# Fitting a nanobody to a charged and aromatic surface

A site that mixes acidic, basic and aromatic side chains poses a chemical problem: a binder must cover the rings while replacing the water it strips from charged groups. Here that site belongs to a DUF3885 domain-containing protein from Hyphomicrobiales. None of these binders has been made or assayed; all structures and binding effects are computed.

Target: MSMSDSEAIEAFAREWAAFYADRKPMGWMLRQDKSLPWIRFHSLPGSKRYPEDHNEEAIVLQRARVLGKAILGGNADCWQVQCRPKEPNPPYWSVPVTGVESSTFADDEEDGGLWTAYVSSITWRRNELDATLLAIADDRSGPTLWVSRKTGKIFAPYDGGFDLFPASMNEVARLKADHEDWLSSHPDGL

Starting nanobody: QVQLVESGGGLVQAGGSLRLSCAASGFEEKEIGMHWYRQAPGKEREWVAAIMPIRKNTHYADSVKGRFTISRDNAKNTVYLQMNSLKPEDTAVYYCNVNWNYNDVHGMFYWGQGTQVTVSS

Predicted structure:
Amino acid sequence: MSMSDSEAIEAFAREWAAFYADRKPMGWMLRQDKSLPWIRFHSLPGSKRYPEDHNEEAIVLQRARVLGKAILGGNADCWQVQCRPKEPNPPYWSVPVTGVESSTFADDEEDGGLWTAYVSSITWRRNELDATLLAIADDRSGPTLWVSRKTGKIFAPYDGGFDLFPASMNEVARLKADHEDWLSSHPDGL
Amino acid sequence: QVQLVESGGGLVQAGGSLRLSCAASGFEEKEIGMHWYRQAPGKEREWVAAIMPIRKNTHYADSVKGRFTISRDNAKNTVYLQMNSLKPEDTAVYYCNVNWNYNDVHGMFYWGQGTQVTVSS
């Protein structure tokens, strides 16, 4: 059963505030908050950033599916948050906004822009998101994250990997141990 | 810090050519997605062209297809916009912009000072 737009906006705002207070629902902004449990994994072996062929695209998608399931759970009820800049989206962007406008916020960077977050309640189903995941990796969609409605844990892919925000530092350690081969060698885990 | 610096603008007669450059610094990855936008006086900023990180696919606005070519020199960490058969309606300040999903240390949405292109009839 679908929510009305006003019900979705109110539910998202309440649920988000309970987990994240006034933080903004965009992955790279969340990553800059050192108080949040966070771990990053990379898309490809050797920390290669961009796939060059179908086989490497399949690796990106496989890692996304494994990590998304690990952080969100199988068939989990999630908010999908799609962020779009205030400027008109380029016409080649391939993932339409399917949610309702929840909030508008400024990027914290000097010379940054304004962003609008669009939210929709979805059930996490890995096979329905492949095109979205590749579009994020290829800059053909704006920043997107999924947050579990039950646990508040976040899956936030980007163009080179995946930022995960689990509930605790214990879970960070478990995720790190489980997927050690997908970690960066960068000193800050980036 | 991440910086994008546009150059190569100027005054040119209709039918002429210019090559714009966008020099990028502060990025760890040299193959990120890059875009050109432009803004004419009294108009909203519009997207012009993009070079994508995956397979370096290119995209163009309908108004510039066949006349403009975006390209990248990874050795110089520089993106170019070759503008041929210029028309008075191409007159604008041109801005480069980096990948909207780029999630390194610095913010992704950046508008520098731009470079002025003026096409006289």

Numbering runs sequentially along each chain, not by an antibody scheme. Mutated residues are the nanobody's, and the partners they contact are the target's. Each round modifies the incumbent, the best design so far.

## CDR2 and CDR3 across the site

Q: Round 1 changes Ile54 to Ala in CDR2, and Trp100 to Gly and Asn103 to Gly in CDR3. Ile54 touches Tyr50, Pro51, Ala137 and Asp138; Trp100 covers Pro85, Trp93 and Trp115; Asn103 meets Trp28 and Tyr158. What follows?

A: Predicted binding is weaker, so the start remains the incumbent. Ala54 keeps only Tyr50, and the glycines hardly reach the target, probably leaving too little surface buried.

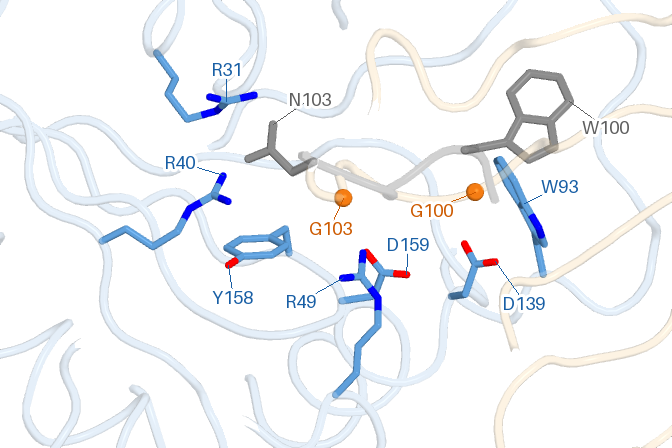
Asn103 to Gly and Trp100 to Gly near Arg31, Trp93 and Asp139, with old side chains gray, new ones orange and target residues blue. Each close-up shows one of several predicted models, with close polar atoms joined by dashes; the text follows the consensus of the predictions, so the two can differ.

Q: Round 2 tries Met52 to Thr in CDR2, with Trp100 to Ser and Gly107 to Tyr in CDR3. Met52 rests on Tyr92, Trp100 covers the Trp93 patch, and Gly107 grazes Trp28. How does it fare?

A: Predicted affinity is much higher, and this becomes the incumbent. In a shifted pose, Thr52 hydrogen-bonds to Asp138 and Ser100 to Asp139, while Tyr107 lies against Met26, Trp28, Trp115, Gly142 and Pro143. The backbone of nanobody Gly33 also bonds to Asp139. Small hydroxyl side chains plausibly suit the carboxylates while the new ring replaces lost aromatic contact, though no mutation earns the credit alone.

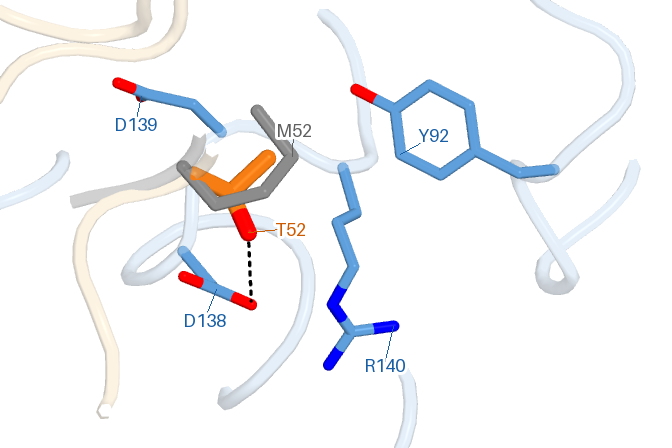
Met52 to Thr beside target Tyr92, Asp138 and Asp139.

Q: Round 3 makes Asn101 to Ser and Asp104 to Gly in CDR3. Asn101 hydrogen-bonds to the backbone of Ile136, Ser141 and Asp159; Asp104 forms salt bridges with Arg40 and Arg49. What happens?

A: The pair is predicted to boost binding and is carried forward. Ser101 bonds to both the side chain and backbone of Asp159, and Gly104's backbone bonds to Arg31 and Arg40. Smaller residues may let the loop settle well enough to offset the lost salt bridges.

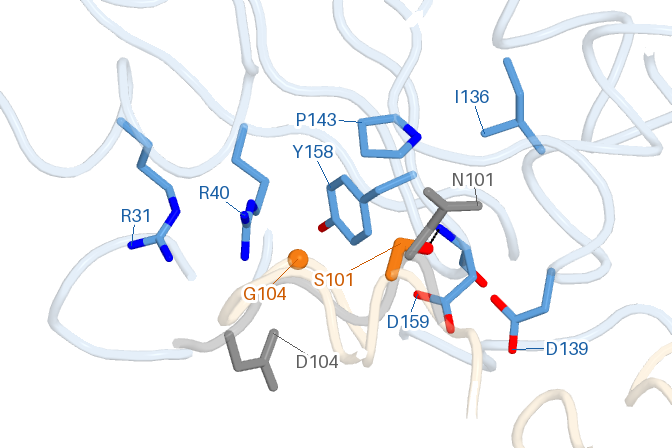
Asn101 to Ser and Asp104 to Gly among target Arg31, Arg40 and Asp159.

## The CDR2 tip and the tryptophan patch

Q: Round 4 pairs Ile54 to Val with Asn99 to Leu in CDR3. Ile54 touches Pro51, Ala137 and Asp138; Asn99 leans on Trp93. What is the effect?

A: Predicted binding is far weaker, and the incumbent stays. Leu99 reaches Pro90, Trp93 and Trp115, but the pose moves, Val54 misses Pro51 and Ala137, and the Gly33 bond to Asp139 disappears. Extra nonpolar contact apparently cannot compensate.

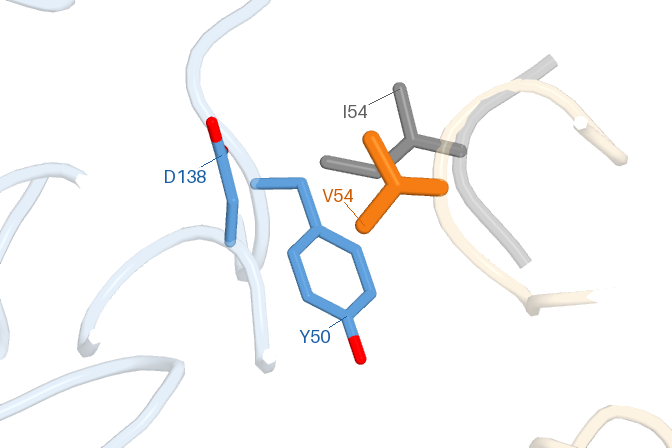
Ile54 to Val near target Tyr50 and Asp138, with the old binder superposed on the new pose.

Q: Round 5 combines Asn99 to Leu with Tyr102 to Gly. Asn99 contacts Trp93, and Tyr102's backbone bonds to Asp159. Does this help or hurt?

A: It is expected to hurt greatly and is dropped. Leu99 again spreads over the tryptophans, but Gly102 loses the Asp159 bond, and nanobody Glu29 loses its salt bridge to Arg49. Leucine is a suspect in both rounds, though never tested alone.

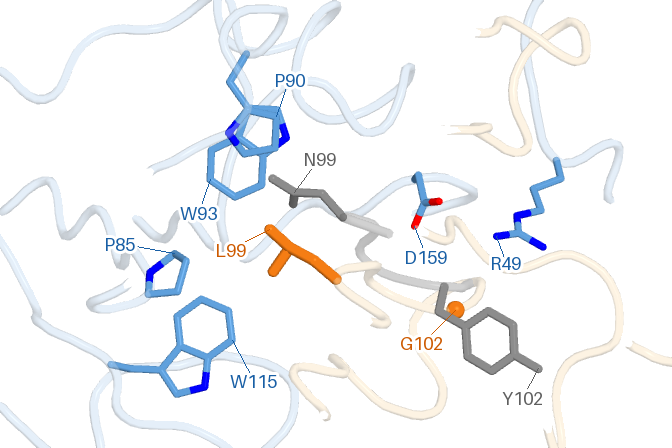
Asn99 to Leu and Tyr102 to Gly with target Trp93, Trp115 and Asp159.

Q: Round 6 makes Pro53 to Ala and Ile54 to Ala. Together these CDR2 residues cover Tyr50, Pro51 and Ala137 through Asp139. What results?

A: Predicted affinity is much lower, so neither is kept. The pose changes and both alanines touch only Tyr50, suggesting that the original shapes hold the loop against Asp138.

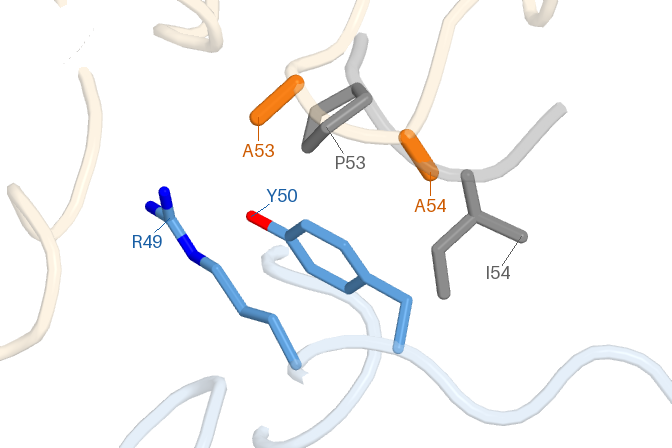
Pro53 to Ala and Ile54 to Ala near target Arg49 and Tyr50, with the old binder superposed on the new pose.

## Around the target's aspartates

Q: Round 7 brings Asn99 to Val, Ser101 to His and Tyr107 to Lys. The old residues respectively contact Trp93; Asp139, Tyr158 and Asp159; and Trp115, Gly142 and Pro143. How does the trio do?

A: It is predicted to diminish binding sharply and is discarded. His101 bonds to both aspartates, but the nanobody shifts, and Val99 and Lys107 make only glancing contact. A charged, flexible lysine probably substitutes poorly for a ring here.

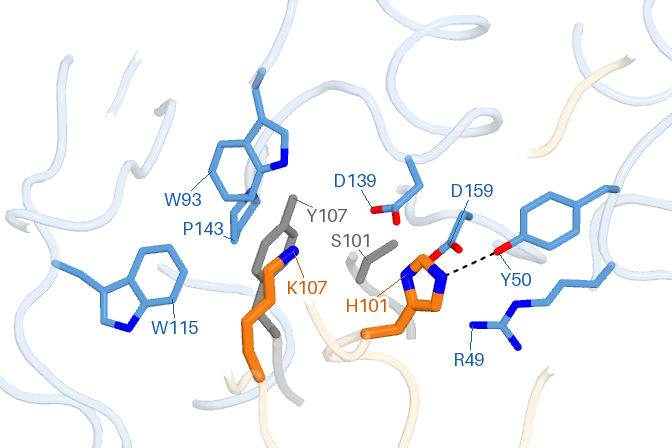
Tyr107 to Lys and Ser101 to His with target Trp115, Asp139 and Asp159.

Q: Round 8 tests Thr52 to Tyr and Tyr102 to Arg. Thr52 bonds to Asp138, and Tyr102's backbone to Asp159. What happens?

A: Predicted binding is much weaker, leaving the incumbent in place. Both bonds vanish: Tyr52 rests on Asp139 and Arg140, and Arg102 merely brushes Arg49. Tyrosine's hydroxyl likely extends too far to replace threonine's.

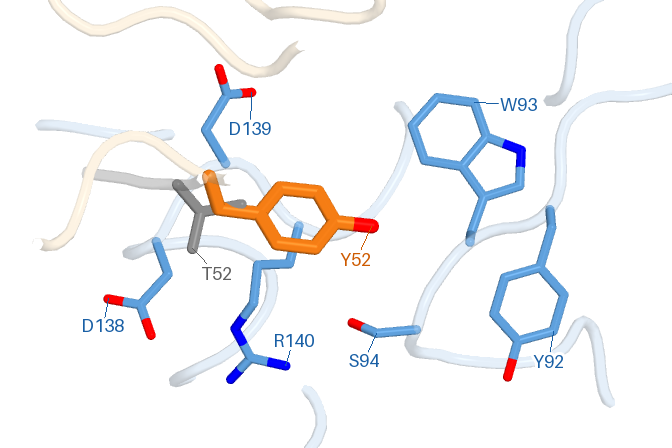
Thr52 to Tyr beside target Asp138, Asp139 and Arg140.

Q: Round 9 combines Pro53 to Ala, Ile54 to Leu and Ser100 to Asn. The first two sit against Asp138, and Ser100 bonds to Asp139. What follows?

A: The set is expected to hurt badly and is rejected. No reliable binding geometry emerges, so contacts cannot explain the result.

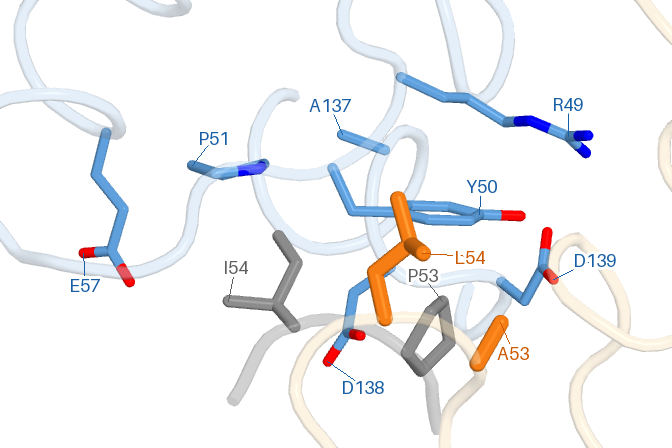
Ile54 to Leu and Pro53 to Ala near target Tyr50 and Asp138, with the variant superposed on the earlier pose.

Q: Round 10 changes His59 to Gly in CDR2 and Ser101 to Ala. His59 touches Arg140; Ser101 bonds to Asp139 and Asp159. What is the outcome?

A: Predicted affinity falls steeply, and the incumbent holds. The model cannot place this variant with certainty. Alanine lacks a hydroxyl to offer Asp159, but that explanation is conjecture.

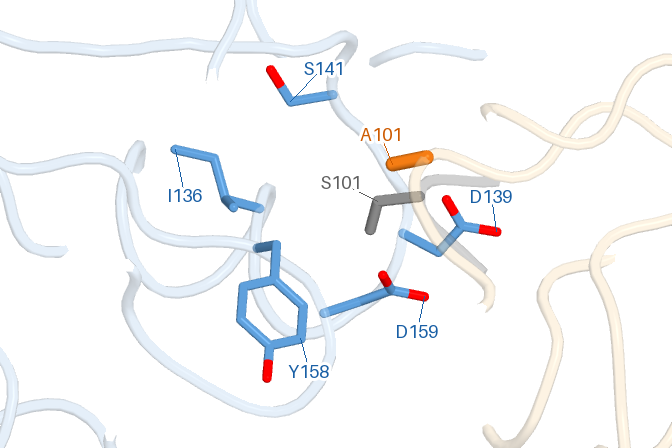
Ser101 to Ala near target Asp139, Tyr158 and Asp159.

## CDR1 and the flanking contacts

Q: Round 11 makes Ile54 to Thr, Arg55 to Gly and Tyr110 to His. Ile54 touches Pro51, Ala137 and Asp138, Arg55 pairs with Glu57, and Tyr110 bonds to Asp111. How does it fare?

A: Predicted binding is far weaker, and nothing is kept. In an altered pose, Thr54 touches only Tyr50, while Gly55 and His110 find no stable partner. Nanobody Lys56 takes over Glu57, apparently without making up the losses.

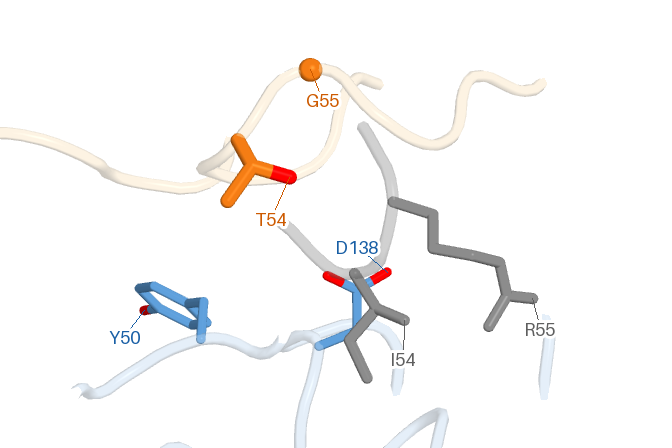
Ile54 to Thr and Arg55 to Gly with target Tyr50 and Asp138, the old binder superposed on the new pose.

Q: Round 12 tries Gly33 to Asn in CDR1 and His59 to Gln. Gly33's backbone bonds to Asp139, and His59 rests on Arg140. What results?

A: These are predicted to diminish binding greatly and are dropped. Asn33 bonds to Asp139's backbone instead, Gln59 only skims Arg140, and nanobody Thr52 and Pro53 lose contact area at the aspartates. A side chain at position 33 may crowd this junction.

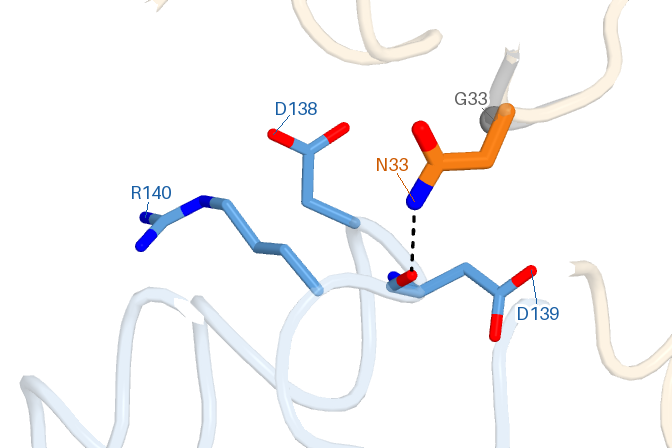
Gly33 to Asn beside target Asp138, Asp139 and Arg140.

Q: Round 13 combines Glu29 to Asp in CDR1, Ile54 to Phe and Ser100 to Asn. Glu29 pairs with Arg49, Ile54 touches Pro51, Ala137 and Asp138, and Ser100 bonds to Asp139. What happens?

A: Predicted affinity is far lower, so the incumbent stands. Asp29 keeps the salt bridge and Phe54 adds Tyr50 and Glu57, but positions 33 and 100 lose their bonds to Asp139. Those bonds may matter more than added surface.

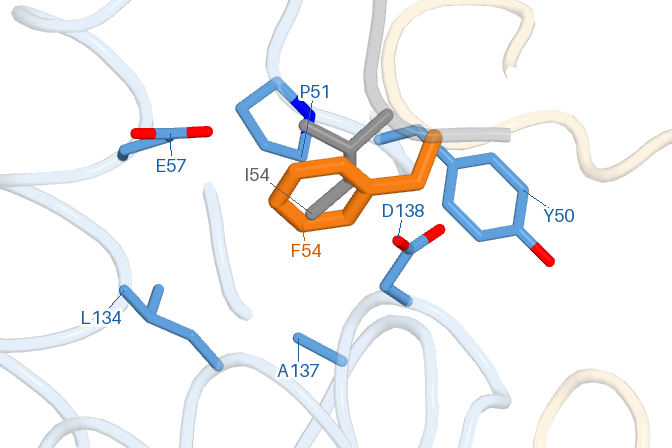
Ile54 to Phe among target Tyr50, Pro51, Glu57 and Asp138.

Q: Round 14 makes Ile54 to Tyr and Asn103 to Tyr. Ile54's backbone bonds to Asp138; Asn103 touches Arg49, and its backbone bonds to Asp159. What is the effect?

A: The pair is expected to hurt considerably and is not adopted. Tyr54 contacts Tyr50 and Glu52, and Tyr103 keeps Arg49, but both backbone bonds are gone. The rings may hold the loops away from the aspartates.

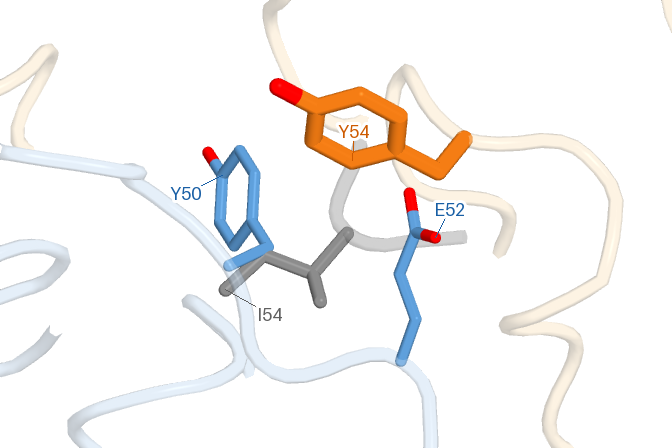
Ile54 to Tyr near target Tyr50 and Glu52, with the old binder superposed on the new pose.

Q: Round 15 changes Glu29 to Gln, Tyr107 to Phe and Phe109 to Leu. Glu29 pairs with Arg49, Tyr107 touches Trp115, Gly142 and Pro143, and Phe109 spans Pro85, Glu87, Pro91 and Trp115. How does it do?

A: Predicted binding is much weaker, and the incumbent remains. Phe107 retains tyrosine's partners and adds Trp93, but neutral Gln29 disengages and Leu109 keeps only Pro85. The lost charge and lost ring are the likelier causes.

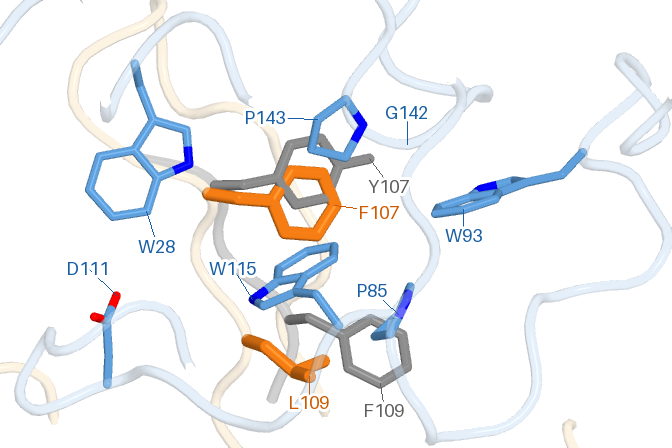
Tyr107 to Phe and Phe109 to Leu with target Pro85, Trp93, Trp115 and Pro143.

## The whole interface

The best design comes from round 3 and carries Met52 to Thr, Trp100 to Ser, Asn101 to Ser, Asp104 to Gly and Gly107 to Tyr. Its interface is confidently modelled, and its predicted binding is far stronger than the start's.

Final nanobody: QVQLVESGGGLVQAGGSLRLSCAASGFEEKEIGMHWYRQAPGKEREWVAAITPIRKNTHYADSVKGRFTISRDNAKNTVYLQMNSLKPEDTAVYYCNVNSSYNGVHYMFYWGQGTQVTVSS

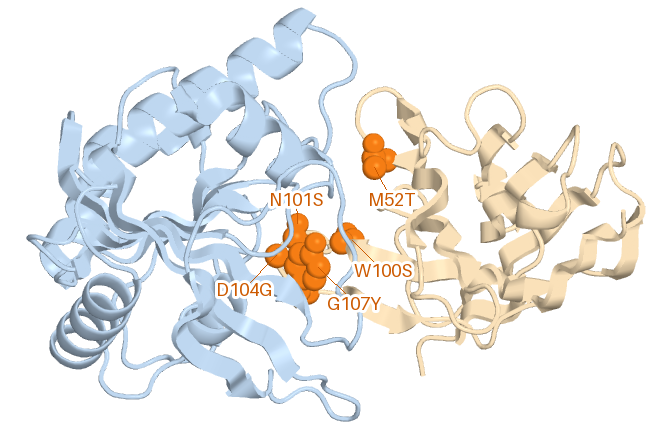
The final complex, with the target pale blue, the nanobody pale orange and side chains that differ from the start as orange spheres.

Mutations always came in groups, so preferences at single positions are inferences. The predictions favor small hydrogen-bonding groups at the target's aspartates: Thr52 for Asp138, Ser100 and the Gly33 backbone for Asp139, and Ser101 for Asp159. They also favor Pro53 and Ile54 against Asp138, aromatic rings at 107 and 109 beside target Trp115, and a glycine at 104 whose backbone meets target Arg31 and Arg40. At the edges, nanobody Glu29 complements target Arg49, and nanobody Arg55 complements target Glu57.

The predictions argue against replacing Ile54 or Asn99, enlarging positions 33, 52, 100 or 101, and trading hydrogen bonds to the target's aspartates for extra nonpolar contact.